# Shaping an antibody against a Zn-ribbon OB-fold protein

Our target is a Zn-ribbon domain-containing OB-fold protein from Hyphomicrobiales: MPGKINLRDLEPMRPGLFEFDTEGRPIALVGGRCPSCGQITFPKRAACGKCPLDAGPDRHVLSTKGEIYSATVVHVPSGLGHAAPYAYGYVDLPADDARIFAPLFGLEGQAWRPGQKVKLVFAKIDAKALPDLLGYGFAPEEEVAQ

We start from this antibody Fv, numbered sequentially along each chain: VH: QVQLTESGPGLVAPSQSLSITCTVSGFPLTEARIHWVRQPPGKGLEWLVVIFYGDGADYNSALKSRLSISKDNSKSQVFLKMNSLQTDDTAMYYCARGRTMDYWGQGTTLTVSS VL: DIELTQSPATLSVTPGDSVSLSCRASQSVDILLHWYQQKSHESPRLLIKYADTLMSGIPSRFSGSGSGTDFTLSINSVETEDFGMYFCQQNKDFPRTFGGGTKLEIK

The two are predicted to dock like this:
Amino acid sequence: MPGKINLRDLEPMRPGLFEFDTEGRPIALVGGRCPSCGQITFPKRAACGKCPLDAGPDRHVLSTKGEIYSATVVHVPSGLGHAAPYAYGYVDLPADDARIFAPLFGLEGQAWRPGQKVKLVFAKIDAKALPDLLGYGFAPEEEVAQ
Amino acid sequence: QVQLTESGPGLVAPSQSLSITCTVSGFPLTEARIHWVRQPPGKGLEWLVVIFYGDGADYNSALKSRLSISKDNSKSQVFLKMNSLQTDDTAMYYCARGRTMDYWGQGTTLTVSS
Amino acid sequence: DIELTQSPATLSVTPGDSVSLSCRASQSVDILLHWYQQKSHESPRLLIKYADTLMSGIPSRFSGSGSGTDFTLSINSVETEDFGMYFCQQNKDFPRTFGGGTKLEIK
Repeated sequence: MPGKINLRDLEPMRPGLFEFDTEGRPIALVGGRCPSCGQITFPKRAACGKCPLDAGPDRHVLSTKGEIYSATVVHVPSGLGHAAPYAYGYVDLPADDARIFAPLFGLEGQAWRPGQKVKLVFAKIDAKALPDLLGYGFAPEEEVAQ
Repeated sequence: QVQLTESGPGLVAPSQSLSITCTVSGFPLTEARIHWVRQPPGKGLEWLVVIFYGDGADYNSALKSRLSISKDNSKSQVFLKMNSLQTDDTAMYYCARGRTMDYWGQGTTLTVSS
Repeated sequence: DIELTQSPATLSVTPGDSVSLSCRASQSVDILLHWYQQKSHESPRLLIKYADTLMSGIPSRFSGSGSGTDFTLSINSVETEDFGMYFCQQNKDFPRTFGGGTKLEIK
């Protein structure tokens, strides 16, 4: 059934960015958690933003459900070949007490609403130099049972 | 320093089983995939199997019934087993890293002979 | 299975010559075609990934081109260390497949 992309055969866009299941499919994003103050960031940083003398964050698997904090729809093609329109935004991850910047999919140029429920999705990135690149973003959480 | 090193029995009788190990260093197996590829003497390259970031694998369909692959992430080792060996399984066996096979081990020779 | 046909099987040249090696796929592999060099008694070495992206440490006299079914590896001004086998490999689909190879040898 070719309706699904074989996500385990895609190359991660950045090492250490993804958590994988036992079959090798991506299931979550990996950020950092400061062992001193508990701050969670994505991507994982070399140092805590609140504790600049900290030894560096521990590996932290992020939750997959979020809420739109803000979003921007871009109406010009990207330098990476993304067809307009496409969207980016900040997504709050309440379970992690964290806010991350991410691509947004599924509304095709329509406006995103603050507080809108979203879920993590994985997708192939169409980049000429790396046509087998594994990417991520957030899409509307389905409200109709399928 | 990315390194891959194959080790195996060298000589095996027909109908027996092959067990070979790829030991890696310089990267975690949790963030890489490992292929096995063989090369009969004087011949080209034949892809056998890949193991992904987890334990999932895809096998060359012509050999699937005789192959199994597994790994131990904590020991940085990948294991290939092949059953029912025949003389035409005689080859150099390589492990290679990544979707594009950017690093290869030096190979281990398997000779299948009575 | 996607079959890769390499030609010529053998290419005899003098150092300083410029050469092109062909790899043809039985169906489109987009740009998911990669080139390896194998010298006598050595493991394969990745030269070019994704049809045209030269790997770090590979001399600039090597280049790749093509997409779909027709791919070329070019070597400008062959040097003595370039002699050996050259293989193409596709990773568009499973099983992964290699071409039969082109032997680059001294005339």

Let's look at the site. The target's helical R8 and D9 meet opposite charges: heavy D58 pairs with R8, while heavy R33, heavy R99 and light R96 surround D9. Heavy CDR2 lies against target P12, F20 and T22, and the light chain covers target P131 and D132.

The structures here are computed, so every effect on binding is a prediction, not a measurement.

## Round 1

We swap heavy D to V at position 55 and heavy R to K at position 99. The modelled interaction gets stronger, and this becomes the baseline, the best design so far.

In CDR2, valine keeps the backbone hydrogen bond to target T22. In CDR3, lysine still bonds to target D9's backbone and pairs with D132, though arginine's salt bridge to D9 goes. No new contact explains the gain.

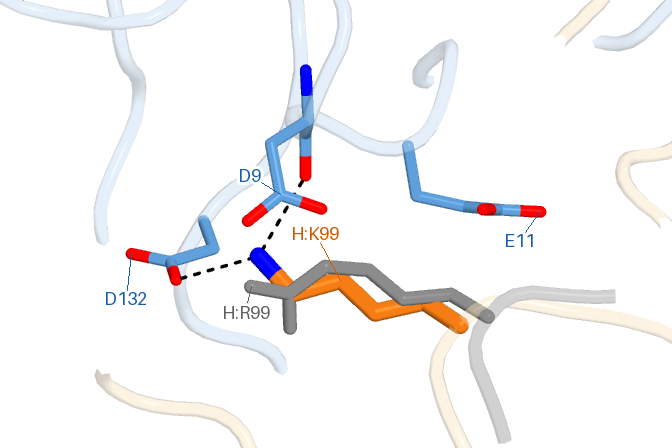
Heavy R to K at position 99, old side chain gray and new orange, with target D9, E11 and D132 in blue. These views use one predicted model apiece and draw its polar contacts as dashes; some don't hold up in repeat predictions, and the text doesn't count them.

## Round 2

Next come heavy Y to K at position 53 and light I to G at position 31. The pair scores far below the baseline and is dropped.

The tyrosine rests against target P12 and F20, the isoleucine against target P131. The variant cannot be placed reliably, but losing nonpolar surface at both patches is a plausible cause.

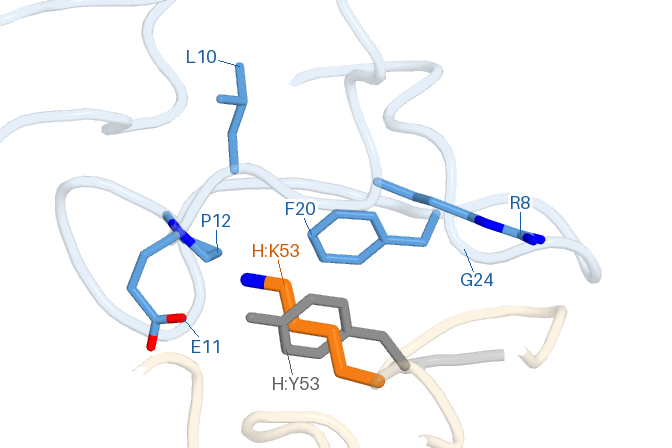
Heavy Y to K at position 53, overlaid on the earlier pose near target P12 and F20.

## Round 3

We try heavy R to P at position 33 with light I to V at position 31. This is predicted to be severely damaging, so we keep neither.

No dependable pose emerges. In the baseline, heavy R33 bonds to the target's backbone and forms salt bridges with D9 and E11. Proline can do neither, making it a likelier culprit than the small trim beside target P131.

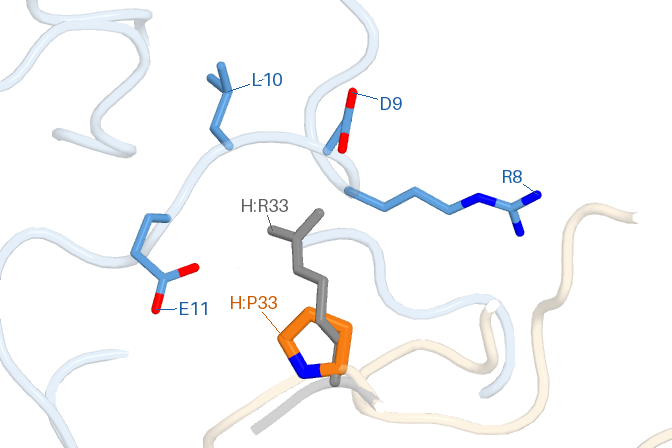
Heavy R to P at position 33, overlaid on the earlier pose near target D9, L10 and E11.

## Round 4

Light I to V at position 31 returns, now with heavy A to Y at position 32. By the model, this design is more likely to bind, and both swaps stay.

Valine retains the contact with target P131, which points to proline as the previous round's problem. Tyrosine reaches target P15, where alanine had no steady partner. Heavy Y53 also gains target G24, and heavy K99 gains E11, though we can't divide the credit.

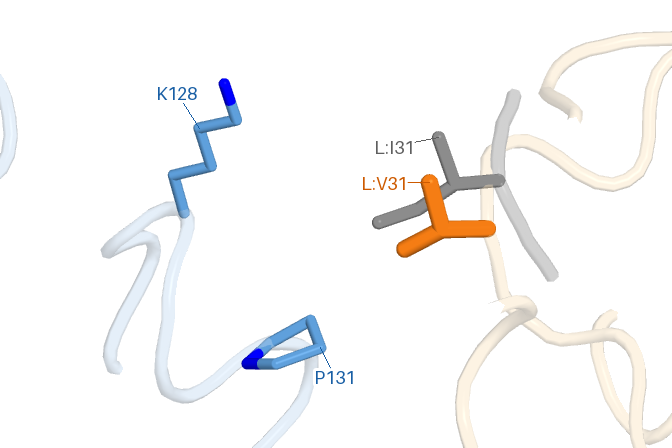
Light I to V at position 31, with target K128 and P131.

## Round 5

Now take heavy G to T at position 54 and light N to Q at position 91. They are predicted to destabilize the complex greatly, and the baseline stands.

The glycine only grazes target D21, T22 and G24; the asparagine grazes target D9. Larger residues might crowd these spots, or CDR2 might need glycine's flexibility. Without a trustworthy pose, we can't tell.

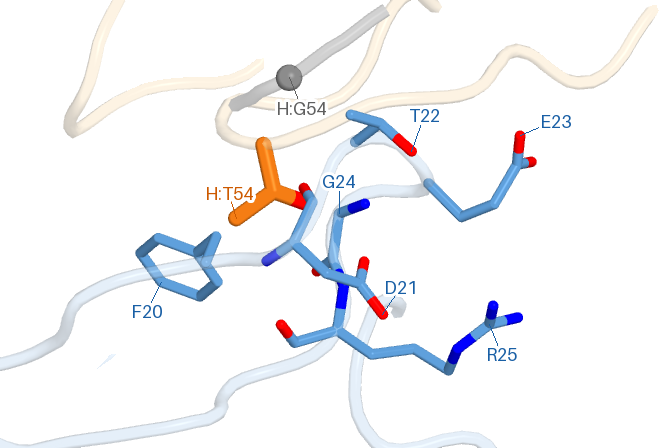
Heavy G to T at position 54, overlaid on the earlier pose near target D21, T22 and G24.

## Round 6

Here we swap heavy V to T at position 55 and heavy K to N at position 99. The modelled interaction gets much weaker, and both are discarded.

Valine lies against target T22, while lysine engages target D9, E11 and D132. The variant's placement is uncertain, but short, neutral asparagine cannot replace the salt bridge to D132. Threonine's added polarity may also matter.

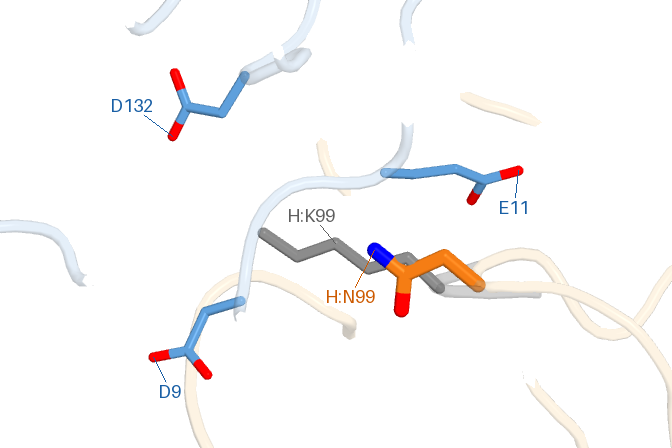
Heavy K to N at position 99, with target D9, E11 and D132.

## Round 7

Heavy G to S at position 98 comes with light T to V at position 53. Together they are predicted to be advantageous, and they join the baseline.

Serine, like glycine before it, only brushes target E11. Valine just reaches target A129, whereas threonine had no consistent contact. Such faint contacts don't explain the improvement.

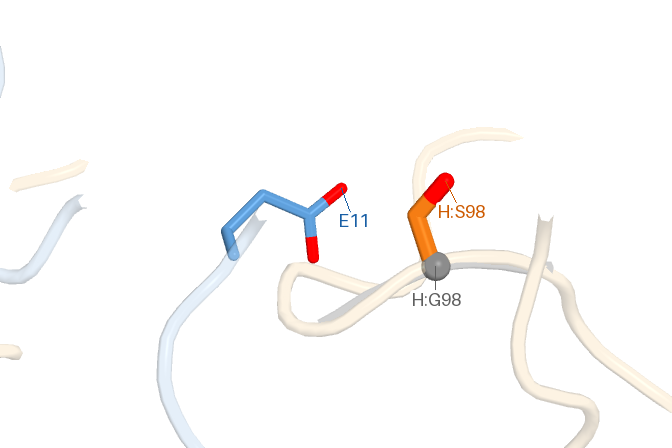
Heavy G to S at position 98, with target E11.

## Round 8

We revert heavy S to G at position 98 and swap light Y to S at position 50. The result scores below the baseline, so we leave it.

Glycine still skims target E11, and light S50 still meets target P131. Serine offers that proline less surface than a ring does, but the reversion could also be responsible.

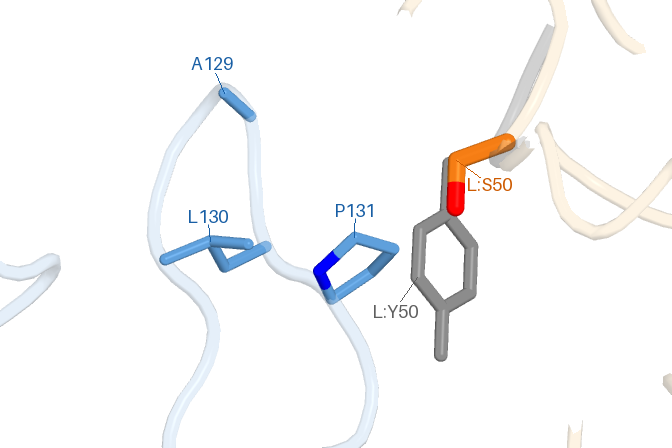
Light Y to S at position 50, with target A129, L130 and P131.

## Round 9

What about light Y to I at position 50, alone? It is predicted to be tolerated, with no real gain, so tyrosine stays.

Isoleucine keeps the contact with target P131, while heavy K99 shifts its packing from target E11 to D132. Apparently a sizeable nonpolar side chain can stand in for the ring.

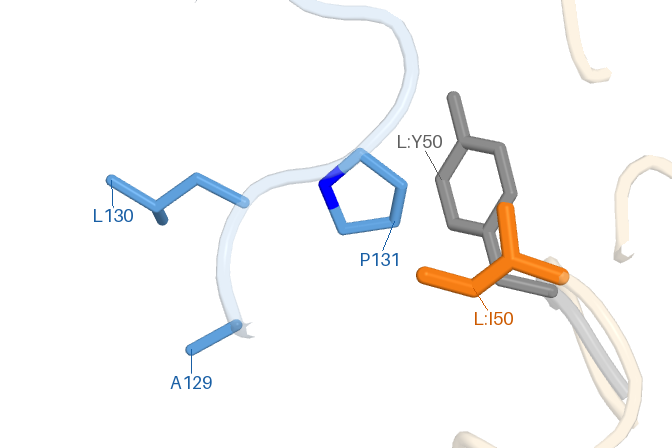
Light Y to I at position 50, with target A129, L130 and P131.

## Round 10

The swaps are light V to S at position 31 and light F to P at position 94. By the model, this variant is far less likely to bind, and we set it aside.

Serine hardly reaches target P131, and proline gives up phenylalanine's contact with target D9. That aspartate also loses its packing with heavy R33 and its salt bridge to light R96. This suggests the ring helps organize the pocket around D9, though neither swap is isolated.

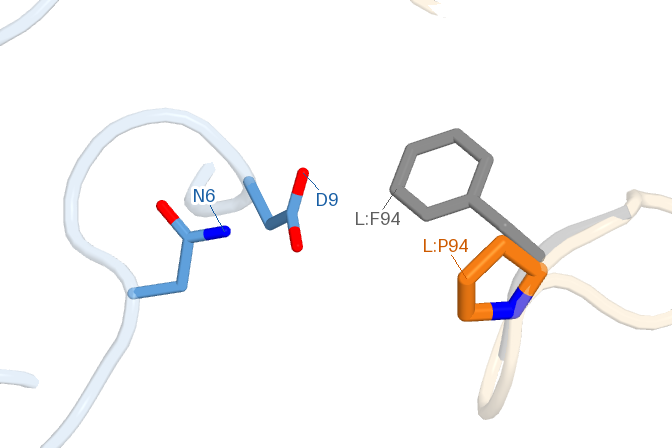
Light F to P at position 94, with target N6 and D9.

## Round 11

We swap heavy E to Q at position 31. The modelled interaction is essentially unchanged, and we keep glutamate.

Both residues sit against target G16, and glutamine's amide adds hydrogen bonds to the backbone of target G16 and F18. Extra bonds need not pay off, perhaps because they merely replace bonds to water.

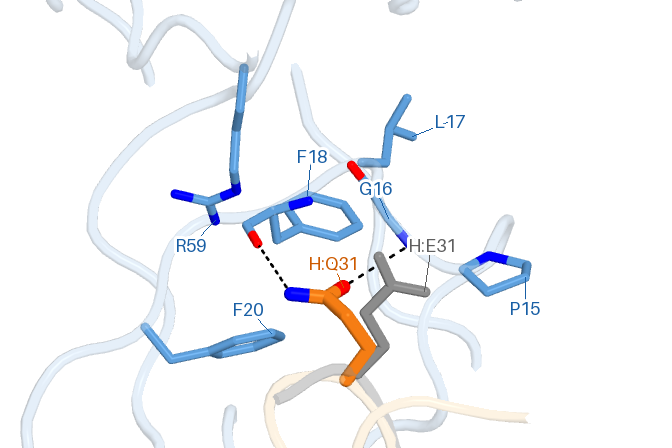
Heavy E to Q at position 31, with target G16 and F18.

## Round 12

Now consider heavy F to Y at position 52. It is predicted to stabilize the complex, and we carry it forward.

Either ring lies against target R8. The added hydroxyl is the only change and may suit these polar surroundings, but no new contact confirms that.

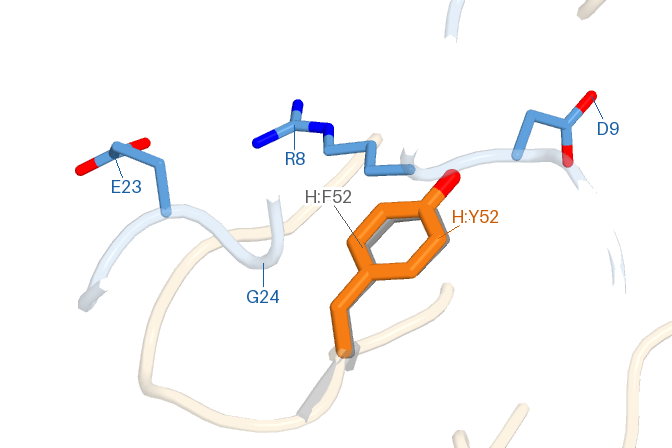
Heavy F to Y at position 52, with target R8, D9 and E23.

## Round 13

We combine heavy D to N at position 58 with heavy S to G at position 98. The modelled interaction weakens, so neither is kept.

Neutral asparagine loses the salt bridge to target R8. Heavy R33 also lets go of that residue's backbone, and heavy K99 stops packing against target D9. The lost charge is a reasonable suspect, but the glycine, still just brushing target E11, also featured in round 8's decline.

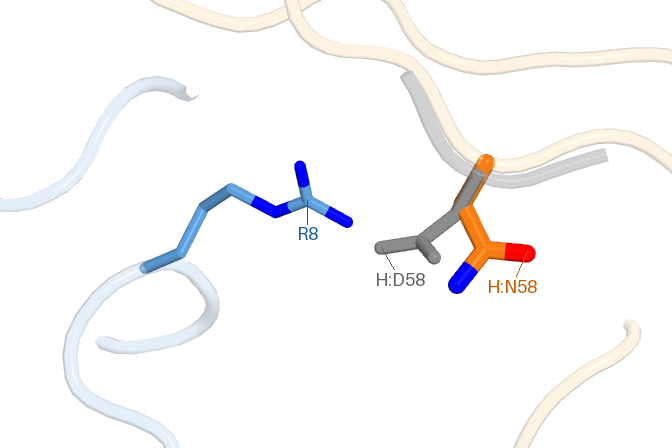
Heavy D to N at position 58, with target R8.

## Round 14

Next is heavy K to H at position 99. This is predicted to be damaging, and lysine remains.

Histidine preserves the packing and backbone bonds at target D9 and E11. But the salt bridges to target D9 and D132 go, the latter replaced by a hydrogen bond, and heavy R33 loses its bridge to E11. This acidic patch seems to prefer a full positive charge, which histidine usually lacks.

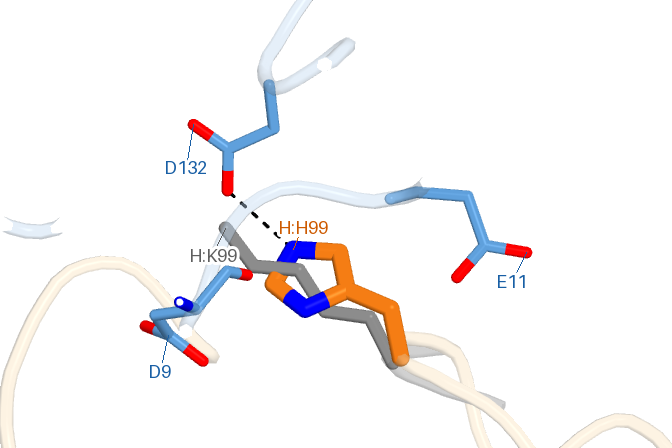
Heavy K to H at position 99, with target D9, E11 and D132.

## Round 15

We pair heavy R to V at position 33 with light Y to F at position 50. The design scores far below the baseline and is dropped.

There is no reliable pose to inspect. Phenylalanine retains the ring that meets target L130 and P131, whereas valine cannot reproduce arginine's polar network along target R8 to E11. As in round 3, suspicion falls on losing arginine.

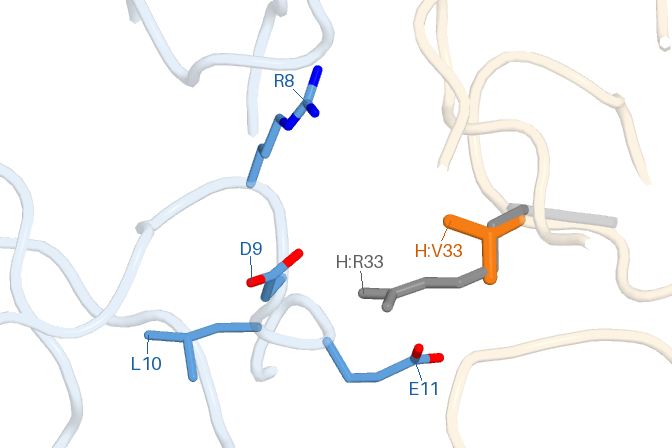
Heavy R to V at position 33, overlaid on the earlier pose near target R8, D9, L10 and E11.

## Round 16

We swap heavy E to I at position 31 and heavy Y to F at position 53. The model makes this design less likely to bind, so the baseline holds.

Isoleucine keeps target G16 and adds P15; phenylalanine still covers target P12, F20 and G24. The contacts don't account for the decline, though both swaps remove polar groups.

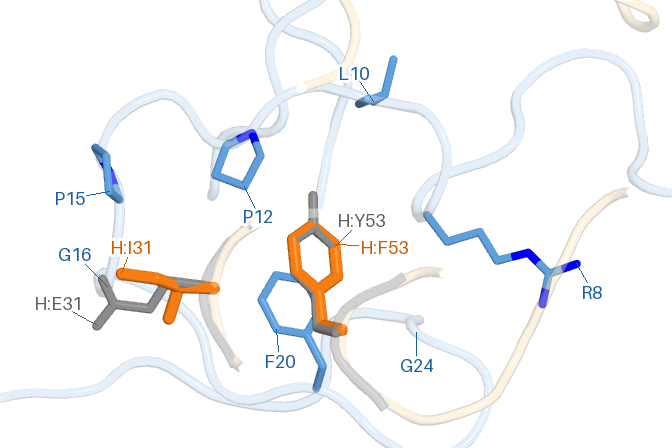
Heavy Y to F at position 53 and E to I at position 31, with target P12, P15, G16 and F20.

## What this target wants

The best design comes from round 12: VH: QVQLTESGPGLVAPSQSLSITCTVSGFPLTEYRIHWVRQPPGKGLEWLVVIYYGVGADYNSALKSRLSISKDNSKSQVFLKMNSLQTDDTAMYYCARSKTMDYWGQGTTLTVSS VL: DIELTQSPATLSVTPGDSVSLSCRASQSVDVLLHWYQQKSHESPRLLIKYADVLMSGIPSRFSGSGSGTDFTLSINSVETEDFGMYFCQQNKDFPRTFGGGTKLEIK

It carries heavy Y32, Y52, V55, S98 and K99, plus light V31 and V53. It scores far above the start, with a confidently predicted interface.

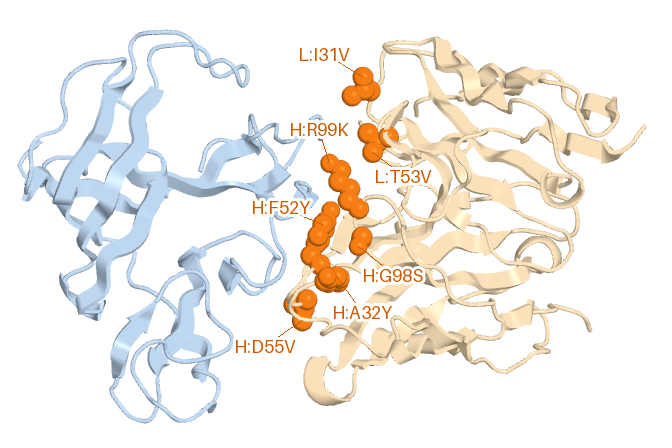
The final complex, target pale blue and binder pale orange, with side chains changed from the start as orange spheres.

The predictions favor complementary charges at the center: heavy R33, heavy K99 and light R96 around target D9, with heavy R33 also reaching E11 and heavy K99 reaching D132. For target R8, they favor an acid at heavy 58 and tyrosine at heavy 52.

Around that center, they favor rings: heavy Y32 on target P15, heavy Y53 on P12 and F20, and light F94 on D9. Nonpolar surface at light 31, 32, 50 and 53 suits target L130 and P131, while heavy 55 and 56 hold target T22 through their backbones.

Glutamine at heavy 31 and isoleucine at light 50 appear tolerated. The predictions argue against neutralizing the central charges, stripping away packing side chains or enlarging heavy G54, though most of those warnings come from paired swaps.